A phenylalanine on one of the target's helices lay in the midst of this site, among other hydrophobic side chains bordered by mostly acidic residues. The target was a PIN domain-containing protein from Rhodospirillales, and the binder was a 64-residue miniprotein that faced it with two helices.

Target sequence: MPRIVISDSSVLMDLALAGLLEATGKLPFRFEIPDVMFVDELLDLDNYDRDQLVEFGFHVSVLEGNGVLKAFSYFEEYRTQLSEHDCFALVLAEEKKAILMSGDRRLREISTEKGIEVHGILWIADLLHEHDVIAPNELAECLVLIKQHPRCRLPVRELNRRIAEWSA

Starting binder: QKEESIERIEPLERFIKIVEKYIEFLEKSPPSGDSDEIIESYIEVLIELLERIKEQIERLKKIQ

The predicted pose of the binder on its target:
């Protein structure tokens, strides 16, 4: 059975911005998204909708009966550090014993302390390259789009290294 | 004062809005992987959570 990967909303939005959602869905993992994220008007997937994500290979998962309650408990415990979406992703990753994709430093730290395997979007980029899902030069172009976005908080040295290597 | 109350209350109000929209979503588009009974139980838990958060907000408003 493929390993389960939960994506937080920030990683989903970066993948959408970079045009990498369809390619990501082809990787040999089970990508799951908490269904509650789709009710939030602030989730901007660059005009992609839920049905397109499912067509690309993502799975939309119901947070279990007490999952939202547990997310609220984390929201109160980690208020000012974690957003609502962070808490939903954290709960689902715990429930599924999954890998958590997050670009947020606080969510990564808290999740790691809880024993959750955590990776950022560059891990996805490396997998896309390793599995030959997308040509290296095209992948480099996608990373440039992420790098240029005003909200990019990825390590610049690690971005530039991949862009340079994959553009050669 | 009022700025401190807003800082504490606004995130709770946003969480309420998300939960309210999620209840509506579950009612209109129930996931095919769970039985109707299970989905109804999720909604019941969510309604109880909304009541608790609203009570917490009212207590914070009294402190101001």
């Amino acid at each position: 059975m493929p390993r389960i990967v939960i994506s937080d909303s920030s990683v989903l939005m970066d993948l959408a911005l970079a045009g990498l959602l369809e390619a990501t869905g082809k990787l040999p993992f089970r990508f799951e998204i908490p269904d509650v994220m789709f009710v939030d008007e602030l989730l901007d997937l660059d005009n992609y909708d839920r049905d397109q994500l499912v067509e690309f290979g993502f799975h939309v998962s119901v947070l279990e009966g007490n999952g939202v309650l547990k997310a609220f408990s984390y929201f109160e415990e980690y208020r000012t550090q974690l957003s609502e979406h962070d808490c939903f992703a954290l709960v689902l990753a715990e429930e599924k014993k999954a890998i958590l994709m997050s670009g947020d430093r606080r969510l990564r730290e808290i999740s790691t302390e809880k024993g959750i395997e955590v990776h950022g979007i560059l891990w996805i980029a490396d997998l896309l390259h390793e599995h030959d899902v997308i040509a290296p030069n095209e992948l480099a172009e996608c990373l440039v789009l992420i790098k240029q976005h005003p909200r990019c908080r990825l390590p610049v040295r690690e971005l530039n290294r991949r862009i340079a290597e994959w553009s050669a | 004062q009022k700025e401190e109350s807003i800082e504490r209350i606004e995130p709770l109000e946003r969480f309420i809005k998300i939960v309210e929209k999620y209840i509506e979503f579950l009612e209109k588009s129930p996931p095919s992987g769970d039985s109707d009974e299970i989905i109804e139980s999720y909604i019941e838990v969510l309604i109880e959570l909304l009541e608790r958060i609203k009570e917490q907000i009212e207590r914070l408003k009294k402190i101001q």

Every structure and outcome described here came from a computational model and remains an unverified prediction. Each mutant was built on the template, meaning the best design so far, and compared with it.

At the start, the binder's first helix laid Phe15 against that phenylalanine, target Phe72, and its neighbours Phe75 and Phe88. Binder Arg14 paired with target Glu84, and Tyr22 hydrogen-bonded to target Asp35. The second helix set Leu46, Leu49 and Ile53 along the strip formed by target Val68, Leu69 and Phe72.

The short version for tyrosines in place of Phe25 and Leu26, late in the first helix, was that binding was predicted to improve. Position 25 moved from target Asp35, Val39 and Arg50 to Val62. Leu26 had only grazed Asp35, whereas Tyr26 hydrogen-bonded to the backbone of target Leu63. Closer engagement of this target loop may have helped, though neither substitution could be credited alone. This mutant became the template.

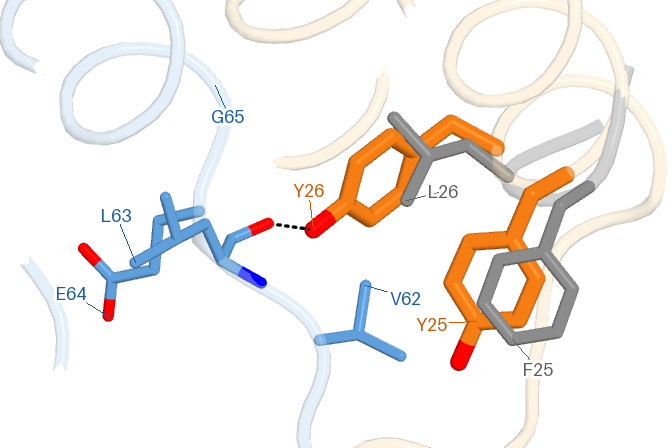
Tyrosines at 25 and 26 (new side chains orange, old ones gray and overlaid on the new pose) beside target Val62, Leu63 and Glu64 (blue). The close-ups each come from a single predicted structure, whose polar contacts are dashed; some don't hold up in repeat predictions, and the text doesn't count them.

Grafting arginine onto the template in place of Lys21, in the first helix, improved its predicted grip. Arginine kept the contact with target Val39 and added a salt bridge to Asp40, probably helped by its longer reach and broad charged tip. Elsewhere, binder Arg8 and Gln56 gained polar contacts with target Glu76. Arg21 was carried forward.

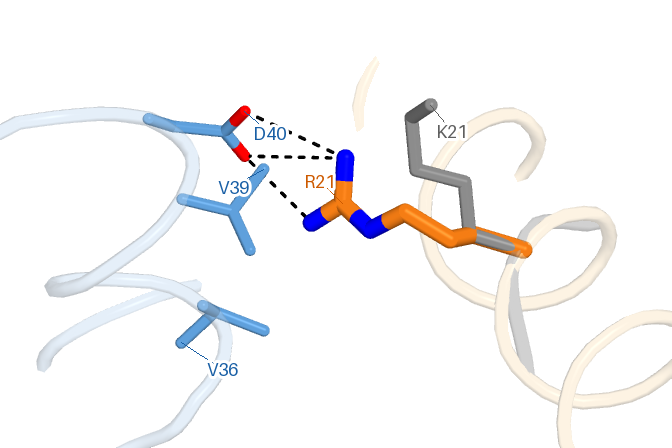
Arginine in place of Lys21, with target Val36, Val39 and Asp40.

Next came tryptophans in place of Glu4, Leu49 and Ile53, and the result was predicted to be a far looser binder. Glu4, in the first helix, had made no lasting contact, but the other two had met at target Phe72. The model could not place this mutant reliably, so crowding by the large rings was only a guess.

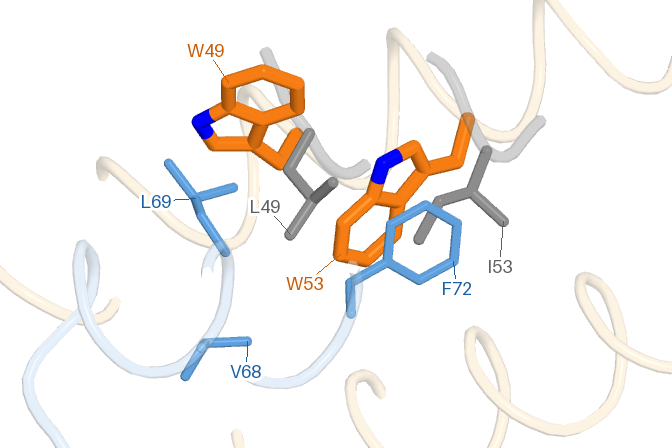
Tryptophans at 49 and 53, with target Val68, Leu69 and Phe72.

For methionine in place of Ile18, midway along the first helix, the short version was worse predicted binding. Methionine kept isoleucine's contacts with target Val36, Glu84 and Phe88 and also reached His85, but the salt bridges from binder Arg8 and Arg21 disappeared. The more flexible side chain may have seated the helix less well.

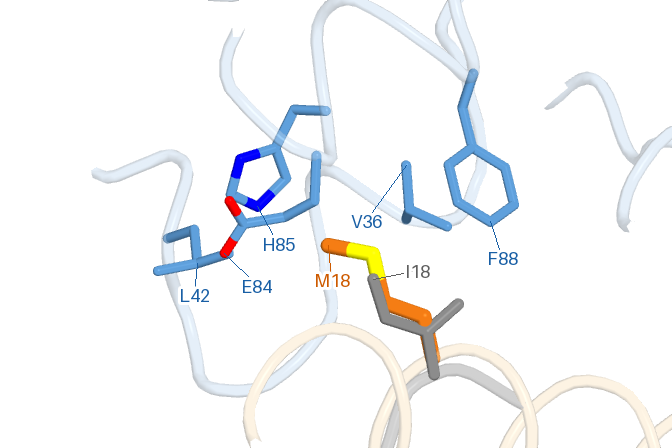
Methionine in place of Ile18, with target Val36, Glu84, His85 and Phe88.

Putting glutamate in place of Arg14 and tyrosine in place of Phe15 greatly loosened the modelled grip. No dependable pose emerged. Glutamate would have faced the like charge of target Glu84, and tyrosine would have brought a hydroxyl among the target's phenylalanines. Either could have been responsible.

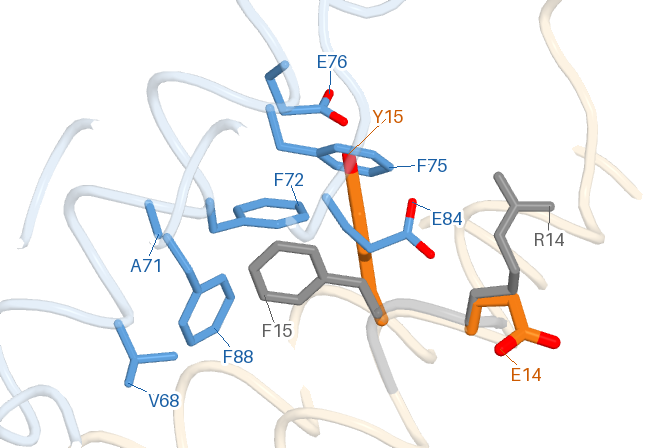
Glu14 and Tyr15, laid onto the earlier pose, with target Phe72, Phe75, Glu84 and Phe88.

With phenylalanine in place of Pro11, early in the first helix, the mutant was computed to be a far looser binder. Both residues rested on target Phe75, so the contacts did not explain the loss. The position may have had little room for a large ring.

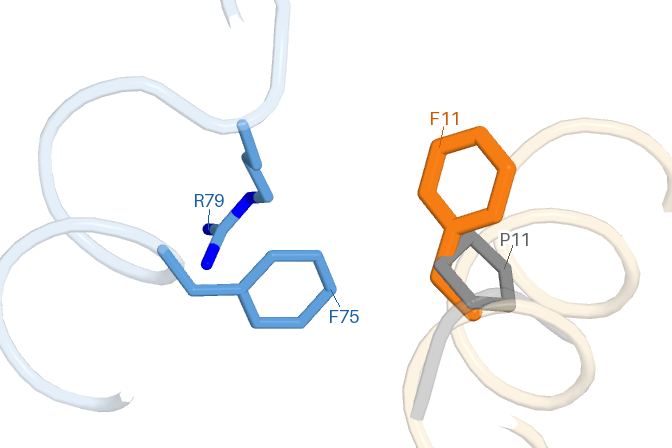
Phenylalanine in place of Pro11, with target Phe75 and Arg79.

The verdict on lysine in place of Arg14, with phenylalanine in place of Tyr22, was far worse predicted binding. Lysine still touched target Glu84 but formed no salt bridge. Phenylalanine lacked the hydroxyl with which Tyr22 had bonded to both target Asp35 and the Leu63 backbone, and the two losses could not be weighed separately here.

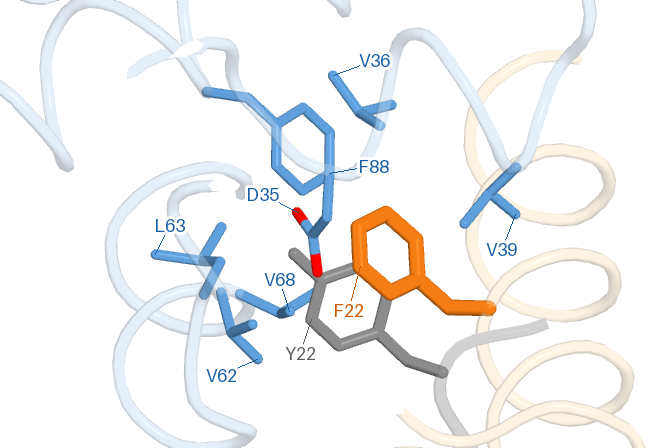
Phenylalanine in place of Tyr22, with target Asp35, Leu63 and Phe88.

Grafting lysine in place of Leu49, in the second helix, sharply loosened the predicted grip. Lysine stayed on target Phe72 and formed a salt bridge with Glu76, but it left Val68 and Leu69, and the binder shifted. The new charge pair apparently could not repay the lost hydrophobic packing.

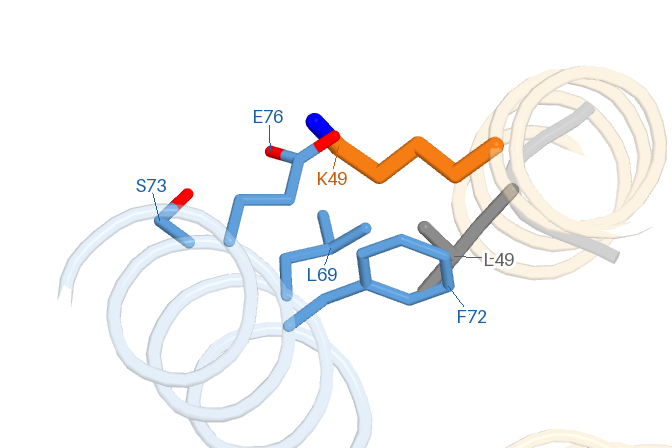
Lysine in place of Leu49, the old binder overlaid on the new pose, with target Leu69, Phe72 and Glu76.

Phenylalanine in place of Tyr22 was then evaluated alone, and it gave a far looser binder in the model. The ring lost both hydrogen bonds and left target Val62, Leu63 and Val68 for Val36 and Val39. Removing the hydroxyl was thus enough for a large loss, suggesting that it had anchored the ring between Asp35 and the loop.

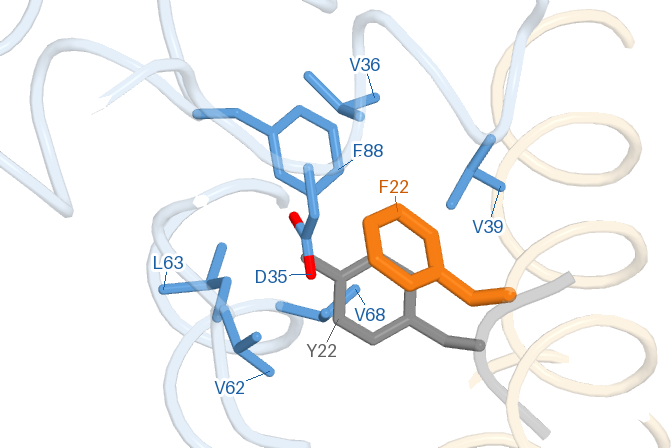
Phenylalanine at 22, with target Asp35, Val36, Val39 and Leu63.

In short, phenylalanine in place of Tyr26, with glutamate in place of Leu46, made predicted binding far worse. Phe26 lay on target Val62 without the bond to the Leu63 backbone, while Glu46 scarcely reached target Val68, which leucine had covered. A charge suited that hydrophobic spot poorly, but the blame could not be divided.

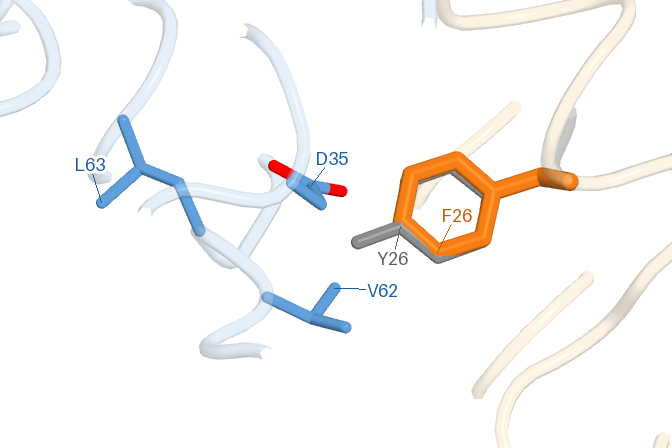
Phenylalanine in place of Tyr26, the old binder overlaid on the new pose, with target Asp35, Val62 and Leu63.

Adding histidine in place of Arg8 and methionine in place of Tyr25 left the predicted grip about the same. Near the start of the first helix, Arg8 had paired with target Glu76 while sitting close to the like charge of Arg79. Histidine gave up both and hydrogen-bonded to Arg79, perhaps an even trade. Methionine took over the packing on target Val62, and the template stood.

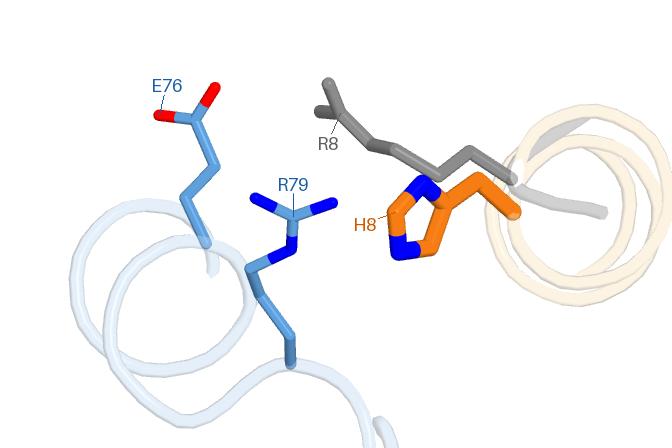
Histidine in place of Arg8, with target Glu76 and Arg79.

Lysine in place of Tyr22, together with phenylalanine in place of Ile53, produced a binder expected to be far looser. Lysine formed a salt bridge with target Asp35 but lost the loop and Phe88. Phe53 touched target Leu69 as well as Phe72, and the pose moved. Pairing with Asp35 seemed a poor replacement for all that tyrosine had done, although Phe53 may have contributed.

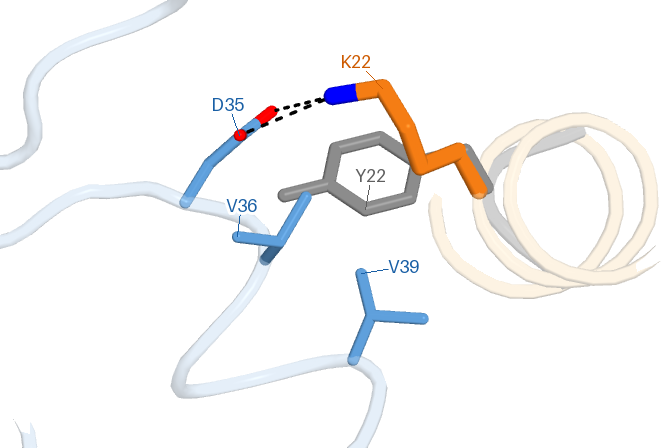
Lysine in place of Tyr22, the old binder overlaid on the new pose, with target Asp35, Val36 and Val39.

The short version for aspartate in place of Arg8, asparagine in place of Leu46 and valine in place of Leu49 was far worse predicted binding. Asp8 lost the salt bridge to target Glu76 and hardly met Arg79. Asn46 and Val49 kept their predecessors' partners but offered less hydrophobic surface, which may have weakened the second helix's hold.

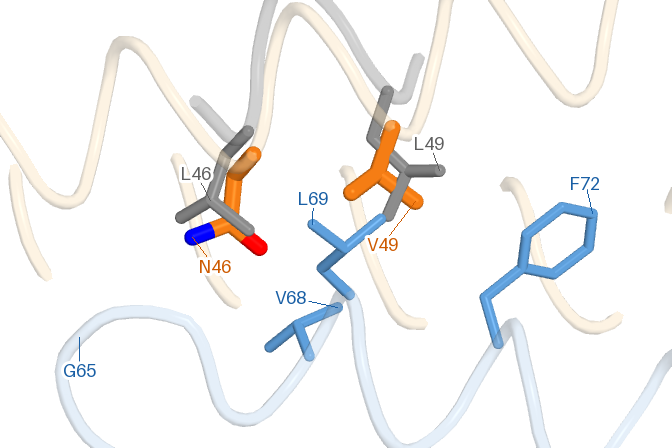
Asn46 and Val49, with target Val68, Leu69 and Phe72.

Grafting tryptophan in place of Arg21 and isoleucine in place of Tyr25 greatly loosened the computed grip. Tryptophan spread over target Asp35, Val36 and Val39 but could not pair with Asp40, and isoleucine left Val62. Binder Tyr22 also lost its bond to the Leu63 backbone, so the damage may have been partly indirect.

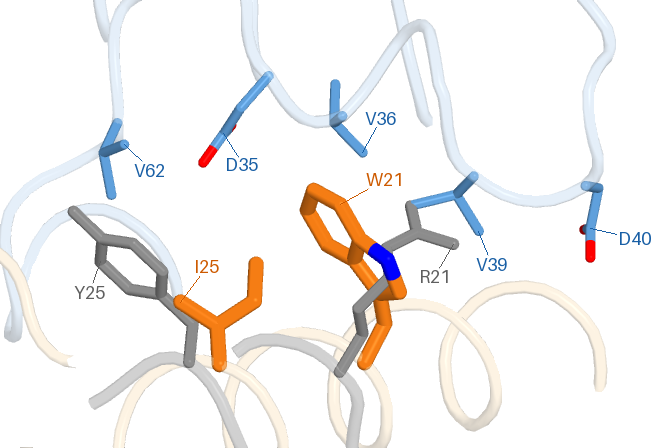
Trp21 and Ile25, with target Asp35, Val39, Asp40 and Val62.

The next mutant had glycine in place of Pro11, asparagine in place of Tyr42 and isoleucine in place of Val45, and it was predicted to be a tighter binder. Glycine all but gave up target Phe75. In the second helix, Asn42 traded tyrosine's hydrogen bond to target Glu64 for one to the Gly65 backbone. Ile45 kept target Leu69 and, along with binder Leu46, now touched Gly65. A closer fit over that glycine was a plausible cause, though no substitution was tested alone. All three entered the template.

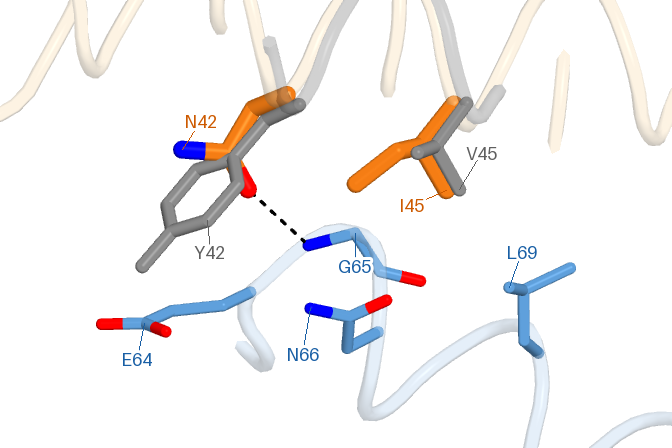
Asn42 and Ile45, with target Glu64, Gly65 and Leu69.

For leucine in place of Ile18 and histidine in place of Tyr22, the upshot was little predicted change. Leucine kept isoleucine's partners and added target His85, while histidine preserved the hydrogen bonds to target Asp35 and the Leu63 backbone. Neither substitution was adopted.

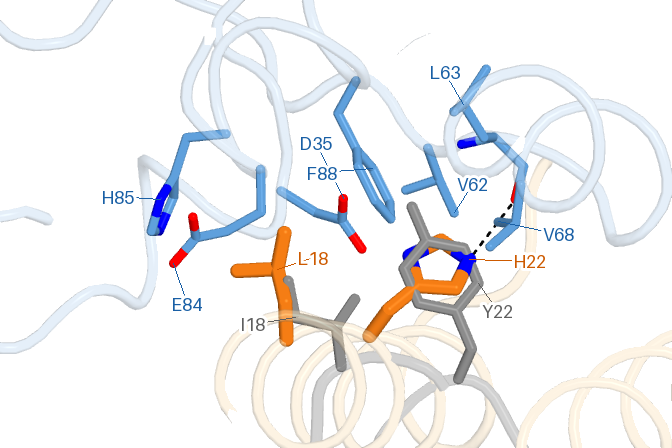
Leu18 and His22, with target Asp35, Leu63, His85 and Phe88.

Grafting histidine alone in place of Tyr22 left the modelled grip essentially unchanged. It too made both hydrogen bonds and packed on target Val68 and Phe88, suggesting that the position needed a ring with polar atoms. Binder Tyr26 lost its bond to target Leu63 without evident net cost, perhaps because Tyr25 gained contacts with target Asp35 and Val39. The template kept Tyr22.

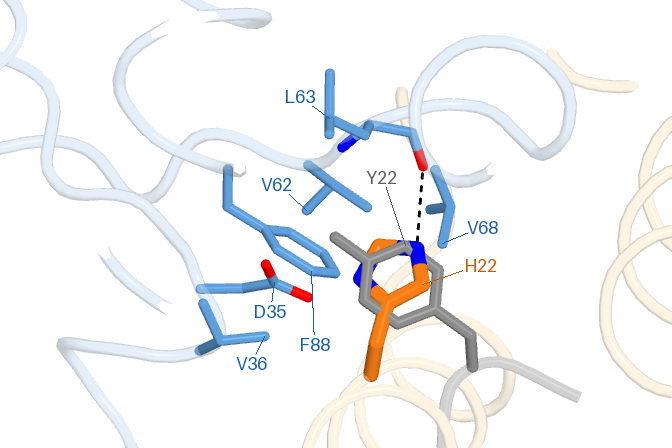
Histidine in place of Tyr22, with target Asp35, Leu63, Val68 and Phe88.

With histidines in place of both Arg8 and Tyr22, the mutant was predicted to be about as tight a binder as the template. His8 replaced the salt bridge to target Glu76 with a hydrogen bond, and His22 again linked target Asp35 and Leu63. The main partners were retained, and the template stayed as it was.

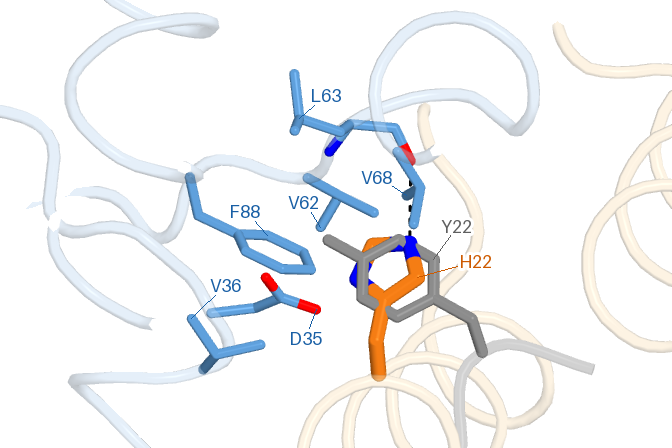
Histidine at 22, with target Asp35, Val62, Leu63 and Phe88.

The short version for methionine in place of Arg14 and glutamate in place of Arg52 was far worse predicted binding. Methionine touched target Asp40, Leu42 and Glu84 but could form no salt bridge. Position 52, in the second helix, only brushed the target before and after. The lost pairing with Glu84 was the likelier cause, although Arg14 was never replaced alone.

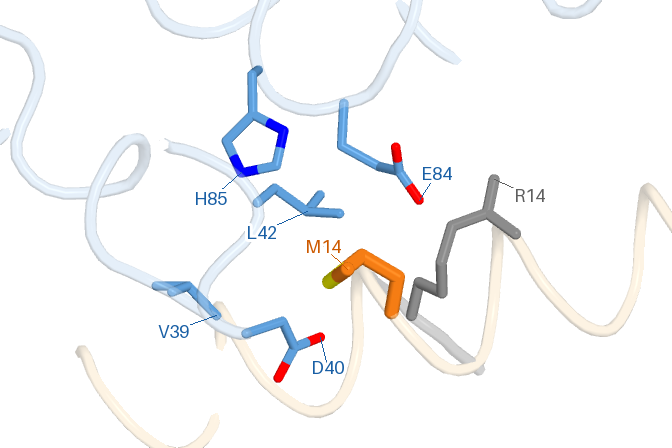
Methionine in place of Arg14, with target Asp40, Leu42 and Glu84.

The best design overall carried Gly11, Arg21, Tyr25, Tyr26, Asn42 and Ile45. It had a confidently modelled interface and was predicted to bind far better than the starting binder.

Final binder: QKEESIERIEGLERFIKIVERYIEYYEKSPPSGDSDEIIESNIEILIELLERIKEQIERLKKIQ

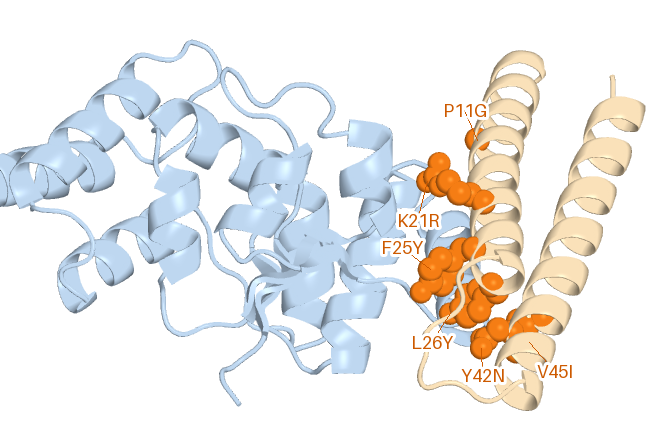
The whole final complex, with the target pale blue, the binder pale orange and the side chains that differ from the start as orange spheres.

The predictions favored a hydrophobic centre, with binder Phe15 among target Phe72, Phe75 and Phe88, isoleucine or leucine at 18, and Leu46, Leu49 and Ile53 along target Val68, Leu69 and Phe72. At binder position 22 they favored tyrosine or histidine, rings able to hydrogen-bond to both target Asp35 and the Leu63 backbone. Around the rim they favored arginines at 14 and 21, facing target Glu84 and Asp40, and, as groups, the tyrosines at 25 and 26 and the combination of Gly11, Asn42 and Ile45. Position 8 accepted arginine or histidine, and position 25 tolerated methionine.

The single substitutions to avoid were phenylalanine at 11 or 22, lysine at 49 and, less severely, methionine at 18. Combinations that removed Arg14, made position 46 polar or put large rings on the second helix's hydrophobic face also fared badly in the model. A new salt bridge did not rescue predicted binding when it came at the expense of the central packing.